# Fitting a nanobody to a strand and a helix

How can one protein surface satisfy exposed backbone, cover nonpolar side chains and accommodate nearby charges? That is the problem posed by this site on the Xcc1710-like domain-containing protein from Thiothrix, where strands lie beside a helix.

Target sequence: MQFSEDQPQAAYLIQAYDSGWVQIQNQRLTRPFIVSGQTLISDWVTTSFEELQTEHLQALFALKPEVILIGCGDSPSLPTPAIYRALVEHGIGFELMTTDAACRTYTILLAEGRSVAAALFP

Starting nanobody: DVQLVESGGGLVQPGGSLRLSCAASESSLRYFYMAWYRQGPGEQRELVAVIYSDDYTQYADSVKGRFTISRDNAKNMVYLLMSNLRPEDTAVYYCNRWSGEPWGQGTQVTVSS

A model of the two together, with the target as the first chain:
């Protein structure tokens, strides 16, 4: 892993994680959210990951990242077929994982200067 | 609000080892992404190692295989074990949260034959 000498300015950096919350900019977020280096959507959806609908993905796609991360909660979970198809058909590389792993991967990719957007279920 | 104090630095010969310690006095470090940084003479501060809240670790290429970051949540401590030290590892070493504030005084490591 190659570290930059400076932290990205104005970037939304994940600071801390535990089950049920993620800390960004000294705020603990407990509801599903979308984050990228320049955007935070803190009231994204009120559904669980299992109840996610394809129209909810539009906010994520609109950020036009190079990589999409989806943190599906504390345990691995499969998306519905409709969600999986929508992700594949959109054509941006994506990864599904636990929220803890997604937070770490987001942090790594952001530090490397990559364009990443993460949809995270705390 | 977290006060971090670095210690364990010193003068060591090339090839030697040191363990640096980072103590927090008031707030738990358990949930935070924590890091060691270093700043050599006339250089910019650089990130050396990161430990995440789940104890996953990452290292700068220059120290990979030689340095180990760890934490002890019960003692509220973060450590950097440095092995096979080289003259270019000479720097002031700082422990901090990923957000990078506030900086402590650091601990000096000098590697000299």
């Amino acid at each position: 892993m190659q570290f930059s000498e400076d932290q990205p300015q104005a970037a939304y950096l994940i600071q801390a994680y535990d089950s049920g919350w993620v800390q960004i900019q000294n705020q603990r977020l407990t509801r599903p959210f979308i984050v990228s280096g320049q955007t935070l959507i803190s009231d994204w959806v009120t559904t669980s990951f299992e109840e996610l609908q394809t129209e909810h993905l539009q906010a994520l796609f609109a950020l036009k990242p190079e990589v999409i991360l989806i943190g599906c909660g504390d345990s691995p979970s499969l998306p519905t077929p409709a969600i999986y198809r929508a992700l594949v058909e959109h054509g941006i590389g994506f990864e599904l994982m636990t929220t803890d792993a997604a937070c770490r991967t987001y942090t790594i990719l952001l530090a490397e200067g990559r364009s990443v957007a993460a949809a995270l279920f705390p | 609000d977290v006060q971090l104090v670095e210690s364990g630095g010193g003068l060591v010969q090339p090839g030697g080892s040191l363990r640096l310690s980072c103590a927090a006095s008031e707030s738990s470090l358990r949930y935070f992404y924590m890091a060691w940084y270093r700043q050599g003479p006339g250089e910019q501060r650089e990130l050396v190692a990161v430990i995440y809240s789940d104890d996953y670790t990452q290292y700068a290429d220059s120290v990979k295989g030689r340095f180990t970051i760890s934490r002890d949540n019960a003692k509220n401590m973060v450590y950097l074990l440095m092995s096979n030290l080289r003259p270019e590892d000479t720097a002031v070493y700082y422990c901090n949260r990923w957000s990078g504030e506030p900086w402590g005084q650091g601990t000096q490591v000098t590697v000299s034959s």

Every structure here is predicted, and every binding outcome is computed from those structures rather than measured. Numbering runs sequentially along each chain, not by an antibody scheme. Edits are always made to the binder, and the parent is the best design so far.

## CDR1 and CDR2 at the site

The starting design has no reliable pose, so the partners of its Tyr31 are unknown. How would you characterise the impact of Tyr31→His on the bound state?

Result: The modelled bound state is stabilised, and this mutant becomes the parent. His31 makes a backbone-to-backbone hydrogen bond with target Tyr17, lies against Asp18 and Trp21, and hydrogen bonds to Asp18. A smaller, polar ring may fit this strand better.

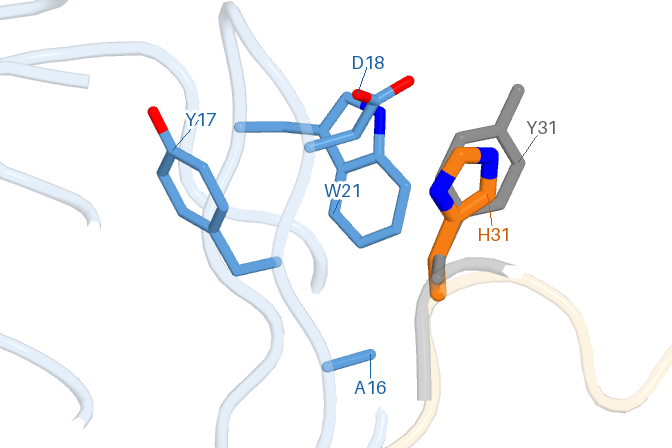
Tyr31→His beside target Tyr17, Asp18 and Trp21, with the old side chain gray, the new one orange and target residues blue. Throughout, dashed lines are the polar contacts of just the one model drawn; a bond that most other predictions lack is treated as absent in the text.

Tyr52, in CDR2, rests on Arg104 and Thr107 of the target helix. Is the Tyr52→Phe mutant predicted to bind more strongly?

Result: Yes, it is predicted to bind far more strongly, and the edit is kept. Phe52 retains both partners and adds target Ile108, while binder Tyr33 gains contact with target Tyr17. Removing the hydroxyl probably lets the ring settle onto nonpolar surface.

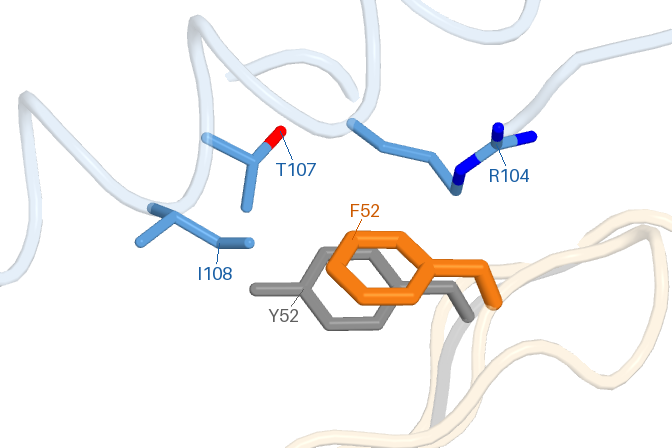
Tyr52→Phe beside target Arg104, Thr107 and Ile108.

Phe52 now covers target Arg104, Thr107 and Ile108. How does binding shift, if at all, with Phe52→Ile?

Result: Predicted binding shifts sharply downward, and Phe52 stays. The mutant has no dependable pose, suggesting that hydrophobicity alone cannot replace a flat ring.

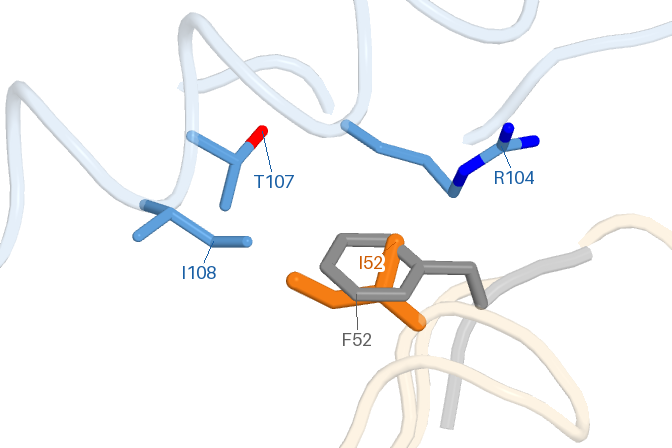
Phe52→Ile beside target Arg104, Thr107 and Ile108.

Tyr33, in CDR1, touches target Ile14, Tyr17 and Thr107 and pairs backbones with Gln15. Would Tyr33→Asp hurt the binder's grip?

Result: Yes, it is expected to weaken binding greatly, so the parent stands. No reliable pose emerges. A short, charged side chain is probably a poor bridge between strand and helix.

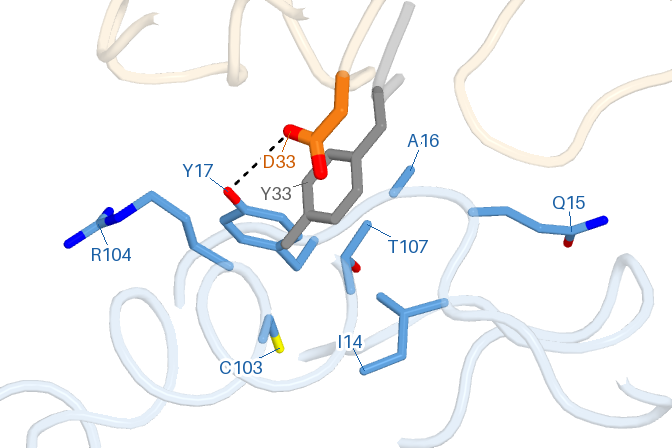
Tyr33→Asp among target Ile14, Gln15, Tyr17 and Thr107.

## The CDR1 and CDR3 loops

Phe32 lies on target Gln15, Ala16 and Gln23, Tyr33 spans strand and helix, and CDR3's Trp98 covers target Leu13, Thr107 and Ala111. Should you expect Phe32→Gln/Tyr33→Leu/Trp98→Asn to leave binding intact, or change it?

Result: The predicted change is much for the worse, and the edits are dropped. Leu33 keeps the old ring's partners, but Gln32 only grazes the strands, and Asn98 trades packing for a hydrogen bond to the target's Ile14 backbone. The pose moves, creating contacts elsewhere but breaking the backbone bond from His31 to target Tyr17. Lost aromatic surface is a plausible cause, though no single edit can be blamed.

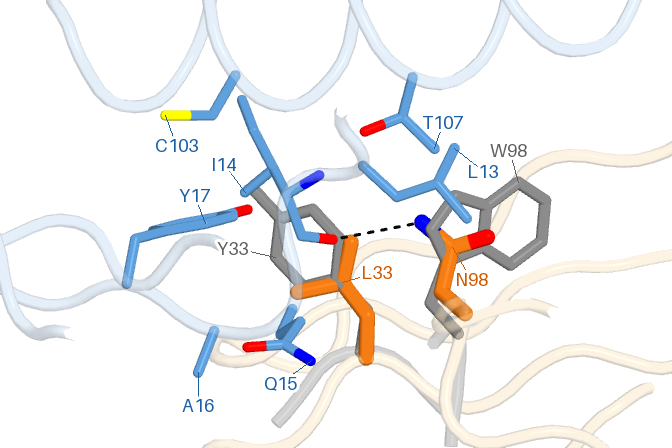
Tyr33→Leu/Trp98→Asn near target Leu13, Ile14, Tyr17 and Thr107.

His31 pairs backbones with target Tyr17 and leans on Asp18 and Trp21. What does His31→Val do to the bound state?

Result: The computed bound state is strongly destabilised, so His31 remains. Val31 preserves those contacts and adds target Ala16, and binder Arg30 gains a salt bridge to target Asp18. However, binder Tyr33 and Ser53 lose their contacts with target Tyr17. The branched side chain may disturb how its neighbours sit.

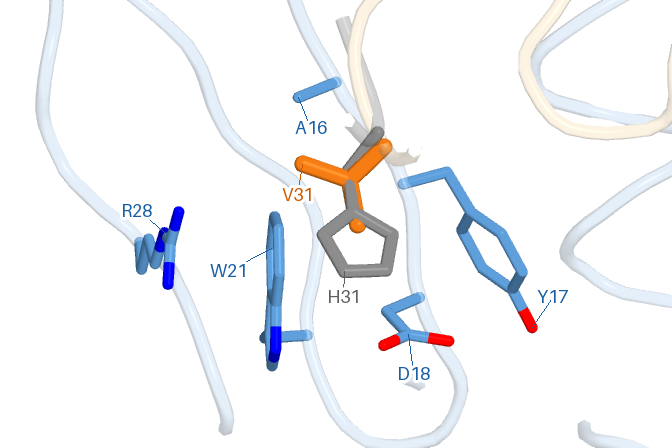
His31→Val beside target Ala16, Tyr17, Asp18 and Trp21.

Ser99, in CDR3, sits against target Gln15. Does Ser99→Gly give stronger predicted binding?

Result: Yes, the modelled binding is stronger, and Gly99 is carried forward. It merely brushes target Leu13, so the contacts do not explain the gain.

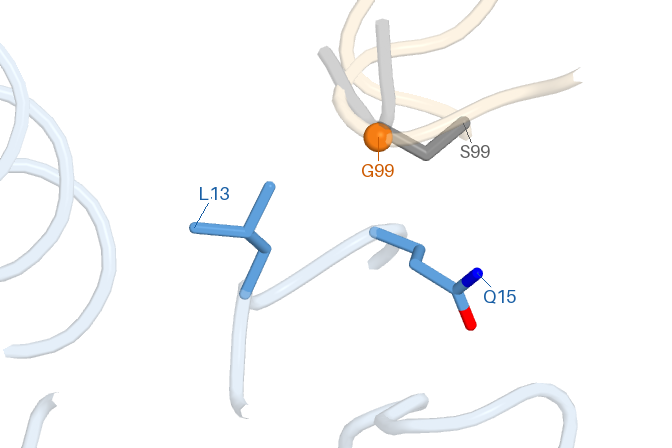
Ser99→Gly near target Leu13 and Gln15.

## Across the strands and helix

Leu29 has no lasting target contact, Phe32 touches target Ala16 and Gln23, and CDR2's Gln58 meets target Ile108. Which way, if any, does binding move with Leu29→Ile/Phe32→Tyr/Gln58→Tyr?

Result: Predicted binding moves upward, and all three edits enter the parent. Ile29 stays out of steady contact. Both tyrosines keep the earlier packing, while Tyr32 hydrogen bonds to target Gln23 and Tyr58 touches and hydrogen bonds to target Glu112. These bonds may help, but this mutant cannot separate their contributions.

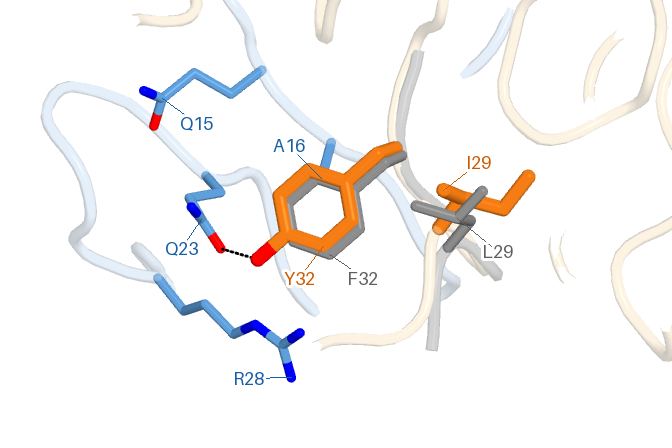
Leu29→Ile/Phe32→Tyr with target Gln15, Ala16, Gln23 and Arg28.

Tyr33 still nestles among target Ile14, Tyr17 and Thr107. Would Tyr33→Arg loosen the binder's hold?

Result: Yes, predicted binding weakens severely, and Tyr33 is retained. The mutant cannot be placed with confidence. With both charges faring poorly, this spot seems to prefer a neutral side chain.

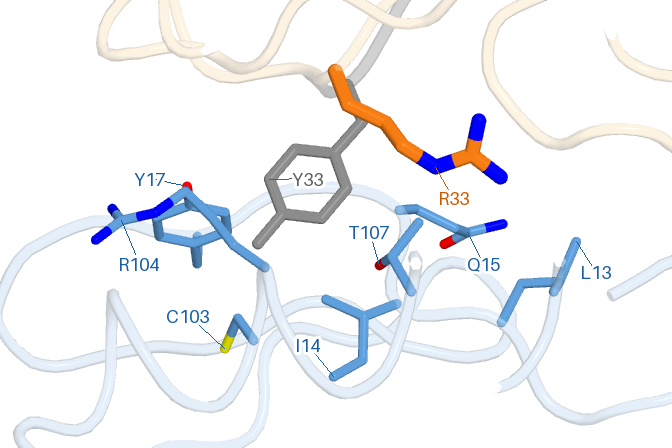
Tyr33→Arg among target Ile14, Tyr17, Arg104 and Thr107.

His31 offers its ring to target Asp18 and Trp21 and its backbone to target Tyr17. Should His31→Gly preserve binding, or change it?

Result: It changes computed binding for the worse, and the parent stands. The backbone bond survives, but the packing disappears, which probably accounts for the loss. Valine's larger penalty, in an earlier parent, suggests that an ill-fitting side chain can cost more than none.

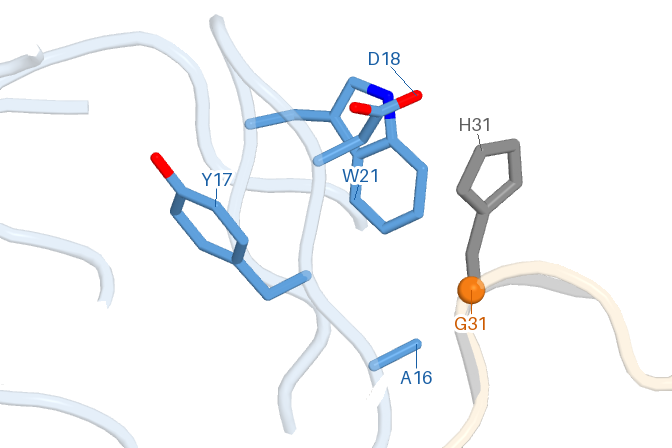
His31→Gly beside target Tyr17, Asp18 and Trp21.

Tyr33 bridges strand and helix, Asp54 forms a salt bridge with target Arg104 near the like-charged Asp100, and Tyr58 engages target Ile108 and Glu112. How does Tyr33→Gly/Asp54→Gly/Tyr58→Lys affect the bound state?

Result: The modelled bound state is greatly destabilised, and none of the edits is kept. No trustworthy pose remains. Losing two rings and an acidic side chain together probably removes too much support.

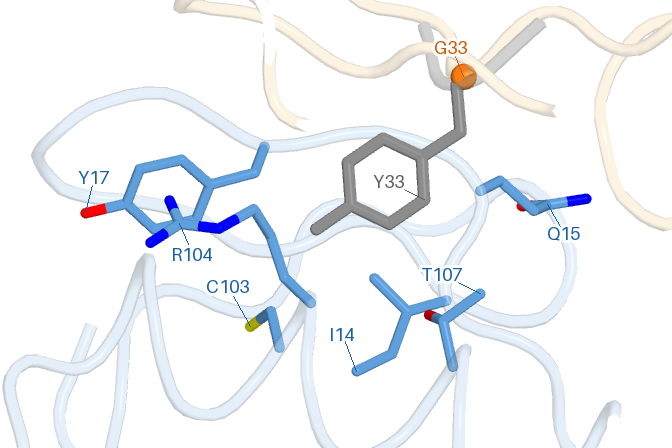
Tyr33→Gly, laid onto the parent's pose, among target Ile14, Tyr17 and Thr107.

## The helix face and CDR3

Phe52 lies across target Arg104, Thr107 and Ile108. How, if at all, does Phe52→Thr shift binding?

Result: Predicted binding shifts downward, so Phe52 stays. Thr52 reaches only target Arg104. Binder His31 gains hydrogen bonds, but binder Tyr32, Tyr33 and Tyr58 each give up an existing interaction. Like isoleucine, threonine probably lacks the breadth to cover this surface.

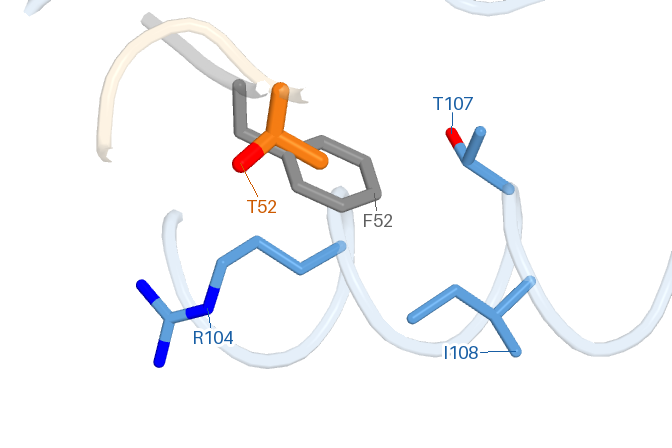
Phe52→Thr beside target Arg104, Thr107 and Ile108.

Asp54 pairs with target Arg104, Tyr58 meets target Ile108 and Glu112, and Trp98 covers target Leu13, Thr107 and Ala111. Would Asp54→Glu/Tyr58→Ser/Trp98→Tyr hurt the grip?

Result: No, binding is expected to hold about steady, and the parent is unchanged. Glu54 has no persistent partner, Ser58 keeps only target Ile108, and Tyr98 keeps target Leu13 and Thr107. Binder Tyr33 adds packing against target Gln15. The contacts do not readily explain this tolerance, and the edits may offset one another.

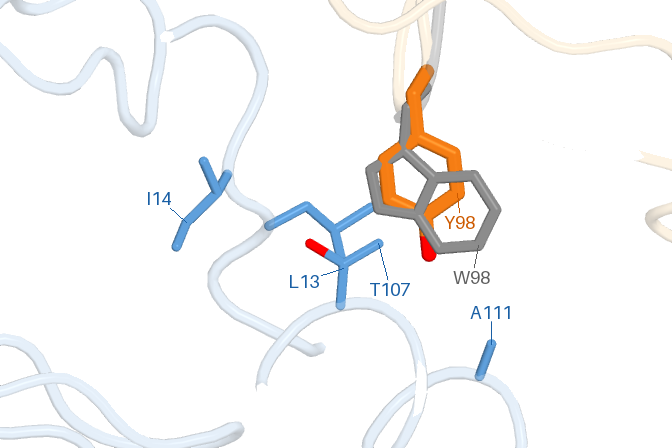
Trp98→Tyr near target Leu13, Ile14, Thr107 and Ala111.

Tyr58 rests on target Ile108 and Glu112, hydrogen bonding to the latter. Would you expect Tyr58→Met alone to leave binding intact, or alter it?

Result: It alters predicted binding for the worse, and Tyr58 remains. Met58 touches target Ile108 but not Glu112, and packing is lost between binder Tyr33 and target Tyr17 and between binder Asp54 and target Arg104. The missing hydrogen bond may contribute, although the serine-containing mutant manages without it.

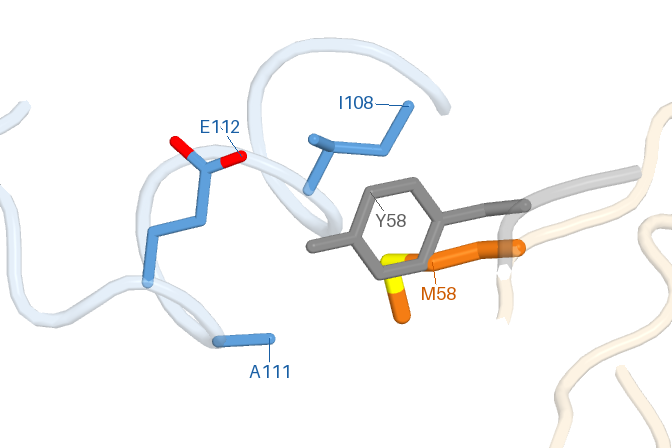
Tyr58→Met beside target Ile108, Ala111 and Glu112.

Tyr33 contacts target Ile14, Tyr17 and Thr107, Asp54 pairs with target Arg104, and Tyr58 reaches target Ile108 and Glu112. What is the impact of Tyr33→Asn/Asp54→Ala/Tyr58→Leu on the bound state?

Result: The computed bound state is severely destabilised, and the edits are discarded. No convincing pose forms. This echoes the other mutants lacking Tyr33, though any of the three edits could contribute.

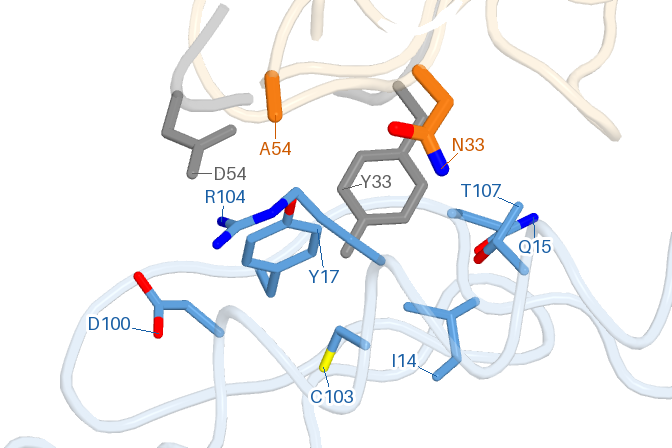
Tyr33→Asn/Asp54→Ala with target Ile14, Tyr17, Asp100, Arg104 and Thr107.

Glu101, in CDR3, makes no sustained contact with the target. Is the Glu101→Thr mutant predicted to bind more strongly?

Result: No, predicted binding is comparable, and the parent is retained. Thr101 also lacks a steady partner, probably explaining why the charge matters little.

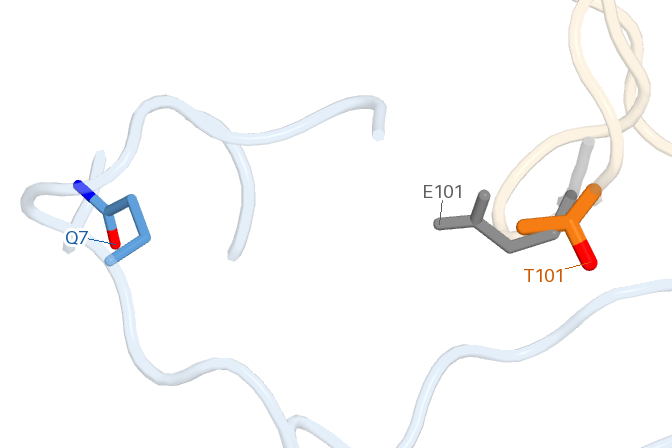
Glu101→Thr with target Gln7.

## The whole interface

The best design carries Leu29→Ile/Tyr31→His/Phe32→Tyr/Tyr52→Phe/Gln58→Tyr/Ser99→Gly. Its modelled interface is confident, and it is predicted to bind far better than the start.

Final sequence: DVQLVESGGGLVQPGGSLRLSCAASESSIRHYYMAWYRQGPGEQRELVAVIFSDDYTYYADSVKGRFTISRDNAKNMVYLLMSNLRPEDTAVYYCNRWGGEPWGQGTQVTVSS

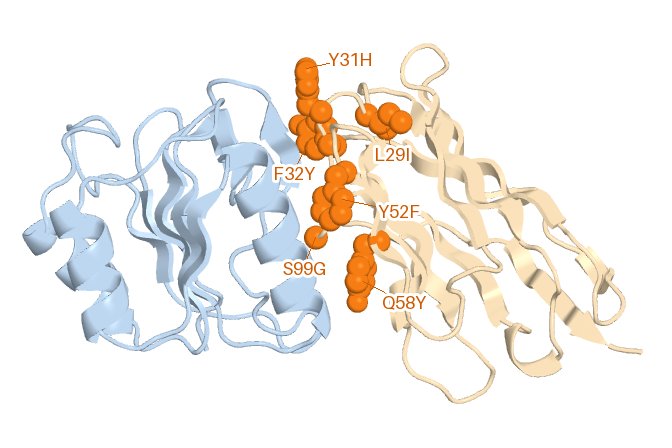
The final complex, with the target pale blue, the binder pale orange and side chains that differ from the start as orange spheres.

The predictions favor a binder that pairs its CDR1 backbone with the target strand and lays rings across the helix. The clearest preferences are histidine at 31 against target Asp18 and Trp21, tyrosine at 33 between strand and helix, and phenylalanine at 52 over target Arg104, Thr107 and Ile108. Tyrosine at 58, reaching target Glu112, and glycine at 99 are also favored.

Binder Tyr32 and Ser53 hydrogen bond to the strands, Asp54 and Tyr56 meet target Arg104, and Trp98 covers a largely nonpolar patch, though none is tested alone. The predictions argue against charge at 33, a hydroxyl or a branched, ringless side chain at 52, tyrosine, valine or glycine at 31, and methionine at 58.